Design review of a minibinder against KdsC phosphatase

Target, 3-deoxy-D-manno-octulosonate 8-phosphate phosphatase KdsC from Ignavibacteriota: MVIDKVLRDKNIRFKEKAEKIKVILTDVDGVLTDTGIYYGPQGEALKRYSVRDGMGIERLRRNFGIETIIITGENSAAVKSRAQKLKMQEYYLGVKDKTEALEQIKKKNGFTKEEIAYIGDDSNDYDVIQQCGFTATPADGMSFIKEIVDYVCETKAGYGAFREFAELIMAFKNVT

Starting binder, 72 residues: GPRFRFEDVDDDDDYDGYDFELTVPDPDAENRDATVEIIRRVIDEDARQGGPPVIIVTNDPALRELIRRELS

Predicted complex (target, then binder):
């Protein structure tokens, strides 16, 4: 309650955008993970995730019916396993053009641009970010992404940046 | 204390203040030793920083046994 009010007061400029959100789209590498890549002889061996982000995904669903959708250019078994563990009903792996995945999501679910939040960090997020209604990047996102998003997180990727954005959105949902 | 724990199947708990979780897909048999060594490096770094145990998520029984044997 008090924490939600502090977040709302500090971020009142985003009230109208945050209130409209019905779904959050997220990249994986550089948002849900740090920039570390853990390779073995066969390529990627594992991914390291923040527990706080997983809790954010669960809180969004449980308290507001807001789903989280992964969109990644990587065809990663670790990402698939994470999405399944978090009970994600919809996720997009091996995506060459994230704007095409966005259009599929909008068509399948009936979301408007204004109802879609997006958090990303790098050049392959640039176009899709501009087609979403409320946008963010982690503290260590690329400078050219920071220049175009609505919200720059204080928290680094893989250390809770997604959770920070999720809590901001939820703070404006809790007034109802 | 322990540097890691395995995730219990279908566990929705918040893991009592845990910070990080390693998702490890099933490696080919010839790559299990290399995978364990990568896990060791991550766990050792998190322990050096004084954090709680890392949660390890894997369904490969042979990998789980190797991790338990080598890293416990």
């Amino acid at each position: 309650m008090v924490i939600d009010k502090v977040l709302r007061d500090k971020n009142i400029r985003f009230k109208e955008k945050a209130e409209k959100i019905k779904v959050i789209l997220t990249d994986v590498d550089g948002v849900l993970t740090d920039t570390g890549i853990y390779y073995g002889p066969q390529g990627e061996a594992l991914k390291r995730y923040s527990v706080r982000d997983g809790m954010g995904i669960e809180r969004l669903r449980r308290n507001f019916g807001i789903e989280t959708i992964i969109i990644t250019g990587e065809n990663s078994a670790a990402v698939k396993s994470r999405a399944q563990k978090l009970k994600m009903q919809e996720y997009y792996l091996g995506v060459k053009d994230k704007t095409e995945a966005l259009e599929q999501i909008k068509k399948k679910n009936g979301f408007t641009k204004e109802e879609i939040a997006y958090i990303g960090d790098d050049s392959n997020d640039y176009d899709v970010i501009q087609q979403c209604g409320f946008t963010a990047t982690p503290a260590d996102g690329m400078s050219f992404i920071k220049e175009i998003v609505d919200y720059v997180c204080e928290t680094k990727a893989g250390y809770g940046a997604f959770r920070e954005f999720a809590e901001l959105i939820m703070a404006f949902k809790n007034v109802t | 204390g322990p540097r890691f724990r395995f995730e219990d199947v279908d566990d929705d708990d918040d893991y009592d203040g845990y910070d990080f979780e390693l998702t490890v897909p099933d490696p080919d048999a010839e790559n299990r030793d290399a995978t364990v060594e990568i896990i060791r490096r991550v766990i050792d770094e998190d322990a050096r920083q004084g954090g709680p145990p890392v949660i390890i998520v894997t369904n490969d029984p042979a990998l789980r046994e190797l991790i338990r044997r080598e890293l416990s």

The site centred on an exposed target strand. Binder Asp19, Glu21 and Thr23 paired backbone to backbone with target Val51, Tyr49 and Lys47, while the binder's first helix lay against target Tyr38, Pro41, Gln42 and Leu46. Acidic binder side chains formed salt bridges with target Arg48, Arg82 and Lys85. All structures and outcomes here were computed, not measured.

The first variant combined Glu21→Tyr and Val24→Phe on the binder's pairing strand. Glu21 had bridged to target Arg82 and Lys85, and Val24 had touched target Leu46. The prediction was a far worse binder than its parent, the starting design. Tyr21 kept the backbone pairing but lost both salt bridges, while Phe24 still met Leu46. Losing the charge was a likely cost, though the bulk of Phe24 may have contributed.

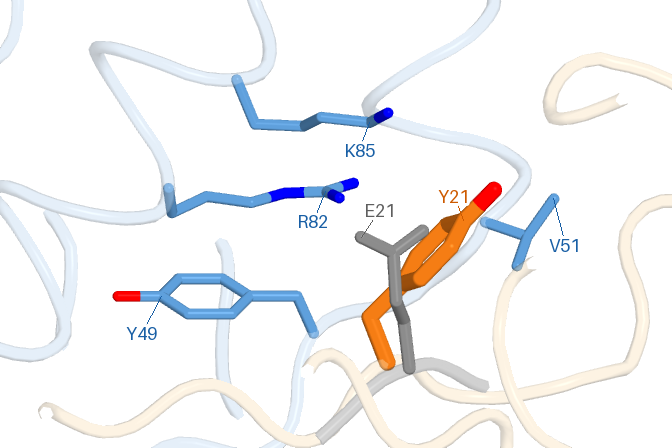
Glu21→Tyr, with the old side chain gray, the new one orange, and target Tyr49, Val51, Arg82 and Lys85 blue. The close-ups each come from a single predicted structure, whose polar contacts are dashed; the text counts only contacts that most of the models share.

Asp12→Glu, Phe20→Tyr and Leu22→Met came next. Asp12, in a loop, had no steady contact, whereas strand residues Phe20 and Leu22 lay against target Arg48, with Phe20 also reaching target Tyr159. Built into the parent, these changes were predicted to loosen binding greatly. The old contacts survived and Met22 added target Leu46, so the contacts did not explain the loss.

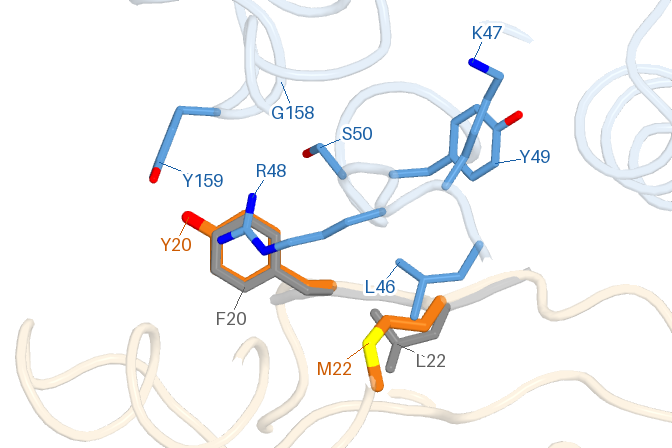
Phe20→Tyr and Leu22→Met beside target Leu46, Arg48 and Tyr159.

In the first helix, Thr35→Met and Asp46→Tyr replaced a residue that grazed target Ala45 and one that bridged to target Arg48. This variant looked like a worse binder than the parent in the model. Met35 settled against Ala45, and Tyr46 met Arg48 through packing and a hydrogen bond, perhaps a poor substitute for a charge pair.

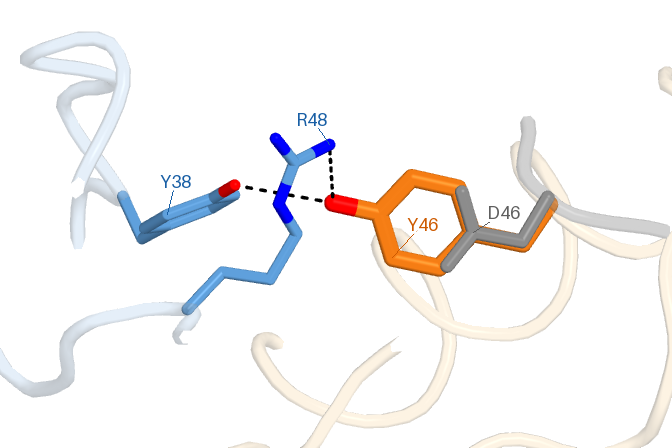
Asp46→Tyr beside target Tyr38 and Arg48.

Leu22→Glu and Thr35→Lys put charges where the binder had rested on target Arg48 and brushed target Ala45. The predicted result was a far worse binder, with no reliable placement on the target. Leucine may have suited the hydrocarbon stretch of the arginine better than an acid did, but Lys35 could also have been responsible.

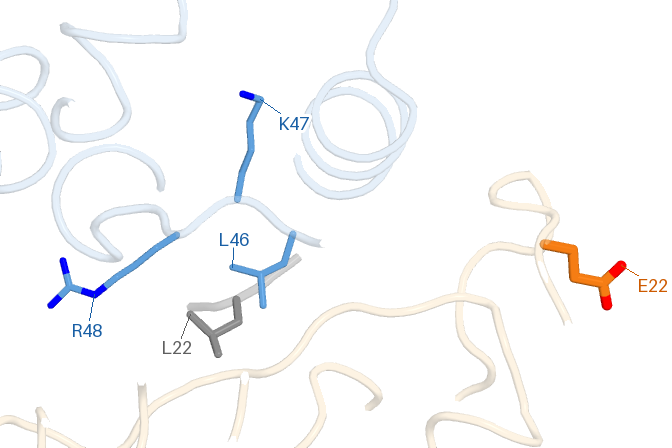
Leu22→Glu laid onto the parent's pose, with target Leu46, Lys47 and Arg48.

Pro25→Gln altered a loop residue touching target Ala77 and Ala78, and Val42→Ala a helix residue touching target Tyr38. Together they roughly preserved predicted binding, and the parent was retained. Gln25 traded its old contacts for packing and a backbone hydrogen bond with target Ala45, while Ala42 still reached Tyr38. Gains and losses may have cancelled.

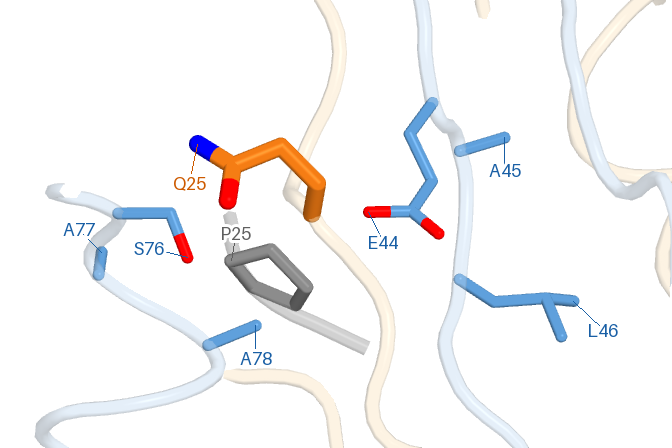
Pro25→Gln among target Ala45, Leu46, Ala77 and Ala78.

Phe20→Tyr returned with Glu21→Phe, altering the contact with target Arg48 and Tyr159 and the residue bridging to target Arg82 and Lys85. The modelled variant looked far worse than the parent. Both rings found packing and the backbone pairing held, but the salt bridges disappeared. An aromatic residue again seemed a poor exchange for Glu21, although that change was never made alone.

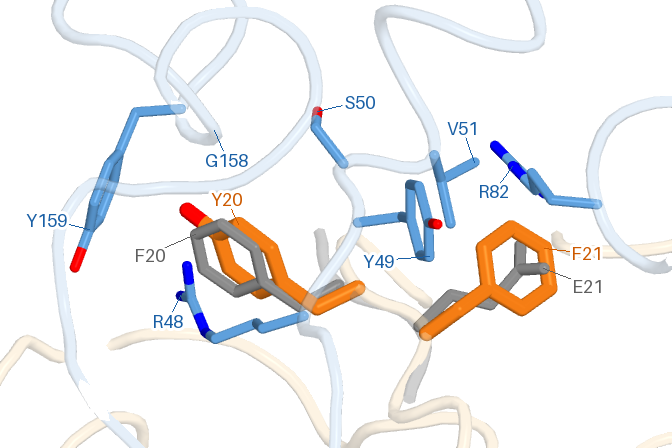
Glu21→Phe and Phe20→Tyr with target Arg48, Tyr49, Val51, Arg82 and Tyr159.

Asp13→Pro and Asp28→Ala removed two loop acids, the first without a steady partner and the second only skimming target Gln42. The prediction was a better binder, and it became the parent. Neither new residue made much contact, but binder Tyr15 now lay against target Gly54 and Met55, and binder Phe20 reached target Ser50. Proline restricts the backbone and may have steered its loop toward the target helix.

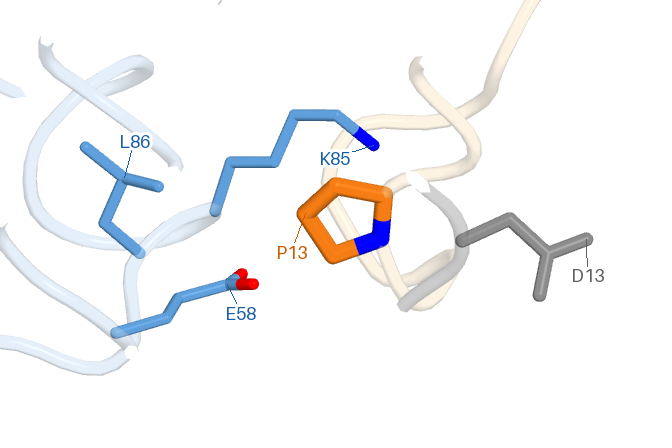
Asp13→Pro near target Glu58, Lys85 and Leu86, with the old binder laid onto the new pose.

Thr23→Val changed a strand residue touching target Tyr49, Ala78 and Ser81, and Asn31→Tyr a helix residue hydrogen-bonded to target Gln42. Introduced into the parent, they left predicted binding about the same and were not adopted. Val23 kept the strand pairing but lost Ser81, while Tyr31 gave up the hydrogen bond and lay on target Pro41 and Gln42, apparently an even trade.

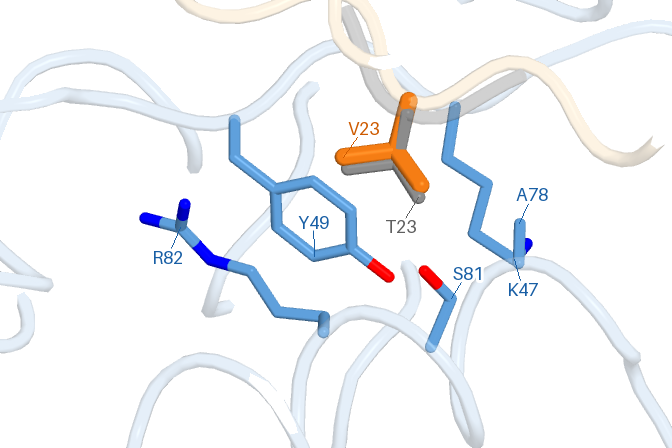
Thr23→Val with target Lys47, Tyr49, Ala78 and Ser81.

The next variant carried Asp12→Glu, Tyr15→Trp and Ile38→Val. In the parent's loop, Asp12 now bridged to target Lys87 and Tyr15 covered target Val51, Gly54 and Met55. In its helix, Ile38 touched target Tyr38 and Leu46. This looked like a better binder in the prediction and became the parent. Glu12 kept the bridge, Trp15 extended to target Glu58 and Leu86, and Val38 added target Ala45. The larger ring plausibly filled more of the space beside Gly54, which has no side chain, though its contribution was not isolated.

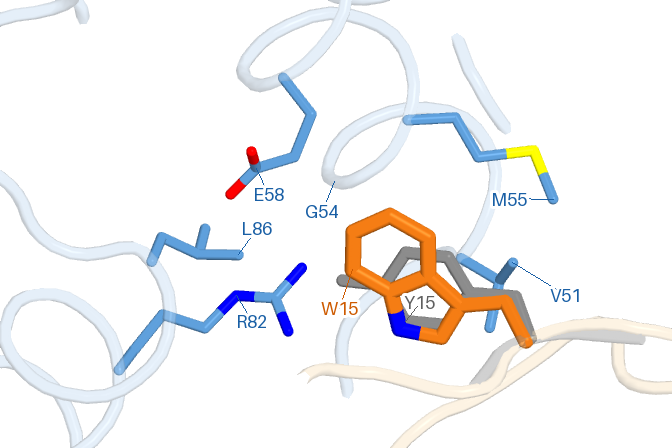
Tyr15→Trp against target Val51, Gly54, Met55, Glu58 and Leu86.

Trp15→Phe shrank the ring on that patch, and Val38→Thr put a hydroxyl into the contact with target Tyr38, Ala45 and Leu46. The computed verdict was a far worse binder. Phe15 fell short of target Glu58 and Leu86, Thr38 kept its neighbours, and binder Leu22 lost a contact with target Leu46. Reduced coverage and a polar group in nonpolar surroundings were both plausible costs.

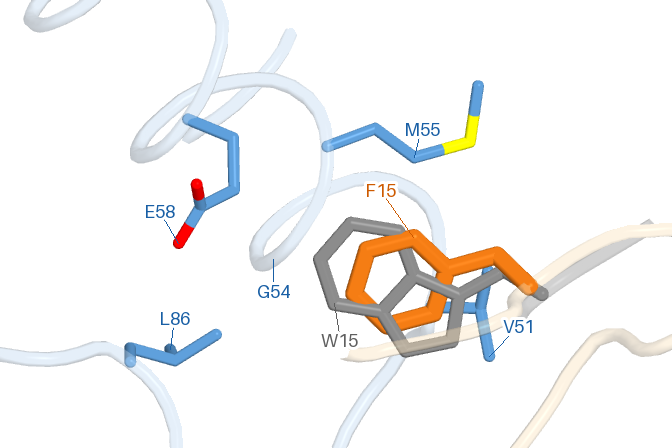
Trp15→Phe with target Val51, Gly54, Met55, Glu58 and Leu86.

Glu12→Asp shortened the acid paired with target Lys87, and Asn31→Trp enlarged the residue on target Gln42. In the parent, these changes were predicted to weaken binding sharply, and no dependable complex emerged. Since Asp12 had made the same bridge earlier, suspicion fell more on the bulky Trp31, without proof.

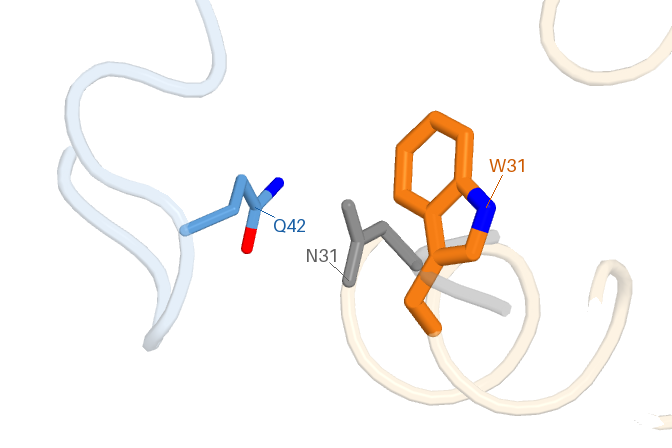
Asn31→Trp laid onto the parent's pose beside target Gln42.

Trp15→Met, Val24→Leu and Arg41→Val changed the ring over target Gly54 and Met55, the strand contact with target Leu46, and a helix residue that grazed target Tyr39. The modelled variant looked far worse than the parent and could not be placed with confidence. Flexible methionine may have been unable to replace a broad, flat ring, but the other changes clouded that reading.

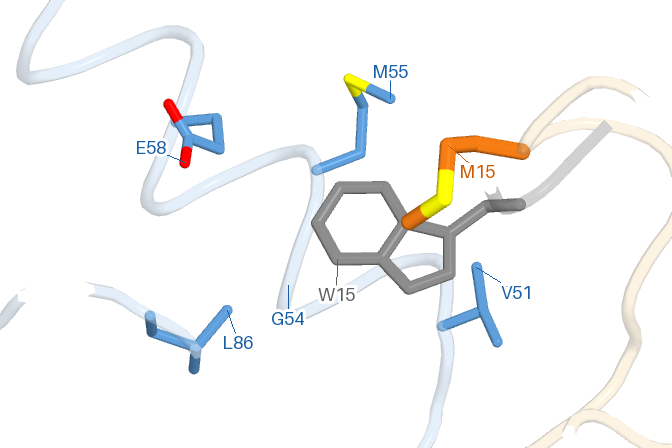
Trp15→Met with target Val51, Gly54, Met55, Glu58 and Leu86.

Asp11→Tyr and Glu12→Phe replaced loop acids that had made a backbone hydrogen bond with target Lys85 and a salt bridge with target Lys87, respectively. The prediction was a far worse binder. Phe12 found target Glu58 and Leu86, and binder Glu21 regained a bridge to Lys85, but both original links vanished, as did binder Asp8's hydrogen bond to Lys85. The loop probably depended on its polar ties to these lysines.

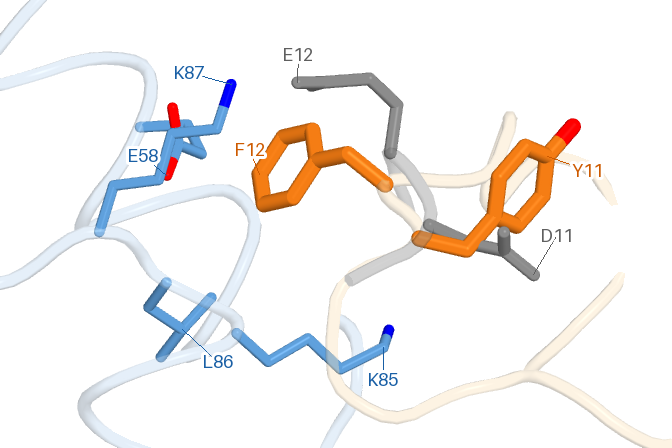
Glu12→Phe and Asp11→Tyr with target Glu58, Lys85, Leu86 and Lys87.

Thr23→Val and Asn31→Tyr were then tried on the current parent, where Thr23 still touched target Tyr49, Ala78 and Ser81, and Asn31 rested on target Gln42 without a hydrogen bond. Here they tightened predicted binding, and the variant became the parent. Tyr31 again added target Pro41, and as Val23 left Ser81, binder Val9 took up that contact. The pair may have paid off this time because Asn31 had no hydrogen bond to lose.

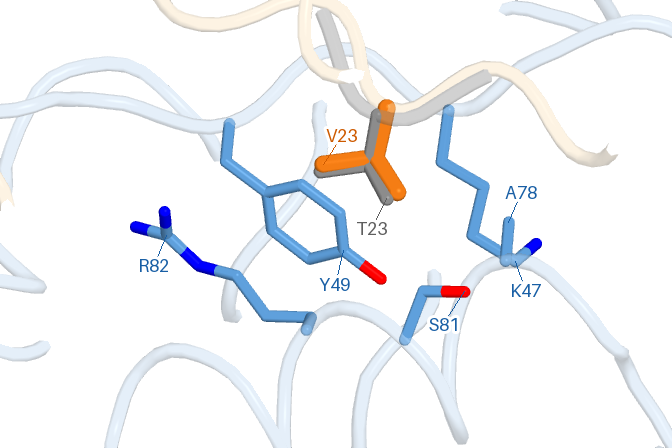
Thr23→Val among target Lys47, Tyr49, Ala78, Ser81 and Arg82.

Tyr18→Lys changed a loop residue in slight contact with target Val51, and Pro61→Asp a second-helix residue with no steady contact. In the prediction this variant looked far worse than the parent, and its position was uncertain. The parent's contacts offered little explanation, though the binder's own fold may have been disturbed.

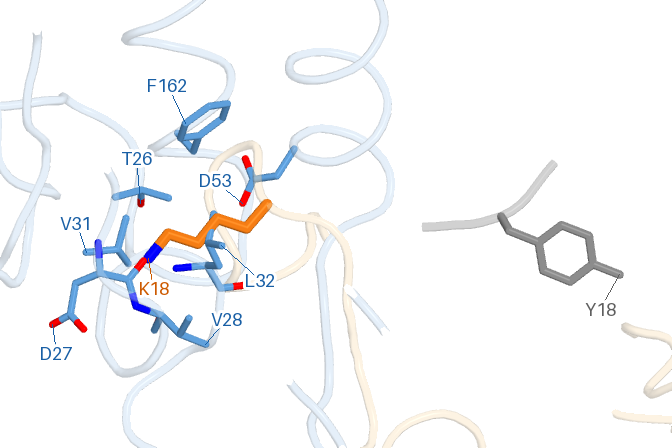
Tyr18→Lys laid onto the parent's pose, with target Asp27, Val28, Asp53 and Phe162.

Asp19→His and Leu22→Asp altered the residue backbone-paired with target Val51 and the one lying on target Arg48. The expected result was a far worse binder, without a trustworthy bound structure. Both variants with an acid at binder position 22 thus fared badly, suggesting a need for nonpolar packing there, although each carried a second change.

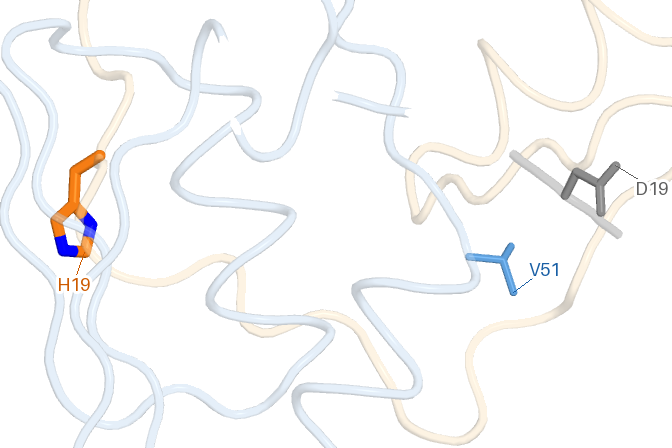
Asp19→His laid onto the parent's pose beside target Val51.

The best design carried Asp12→Glu, Asp13→Pro, Tyr15→Trp, Thr23→Val, Asp28→Ala, Asn31→Tyr and Ile38→Val. It was predicted to bind far better than the start, with a confidently modelled interface.

Its sequence: GPRFRFEDVDDEPDWDGYDFELVVPDPAAEYRDATVEVIRRVIDEDARQGGPPVIIVTNDPALRELIRRELS

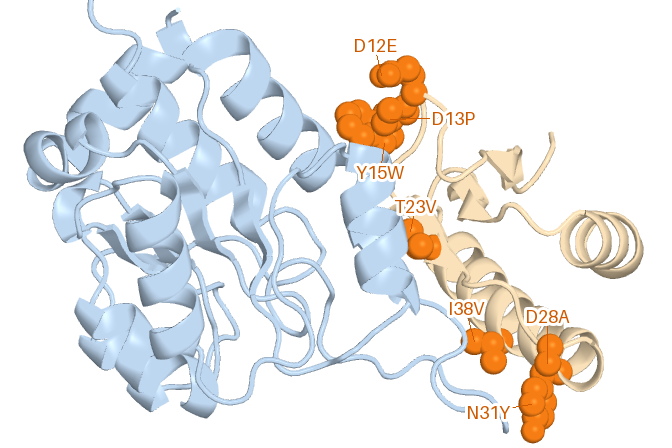
The whole final complex, with the target pale blue, the binder pale orange, and side chains that differ from the start as orange spheres.

The predictions favored a binder whose positions 19, 21 and 23 paired with the target backbone from Lys47 to Val51, with binder Phe20 and Leu22 against target Arg48. They favored acids at binder positions 7, 12, 21 and 46, facing target Lys85, Lys87, Arg82 and Arg48 respectively, and a broad tryptophan at 15 over target Gly54 and Met55, with proline at 13. Binder Val38 suited the patch around target Leu46, while binder Val23 and Tyr31 helped as a pair only in the later parent. Because changes always came in groups, the cautions remained inferences: the predictions went against aromatics in place of the acids at binder positions 11, 12, 21 and 46, and against variants with a smaller residue at 15, tyrosine at 20, an acid at 22 or tryptophan at 31.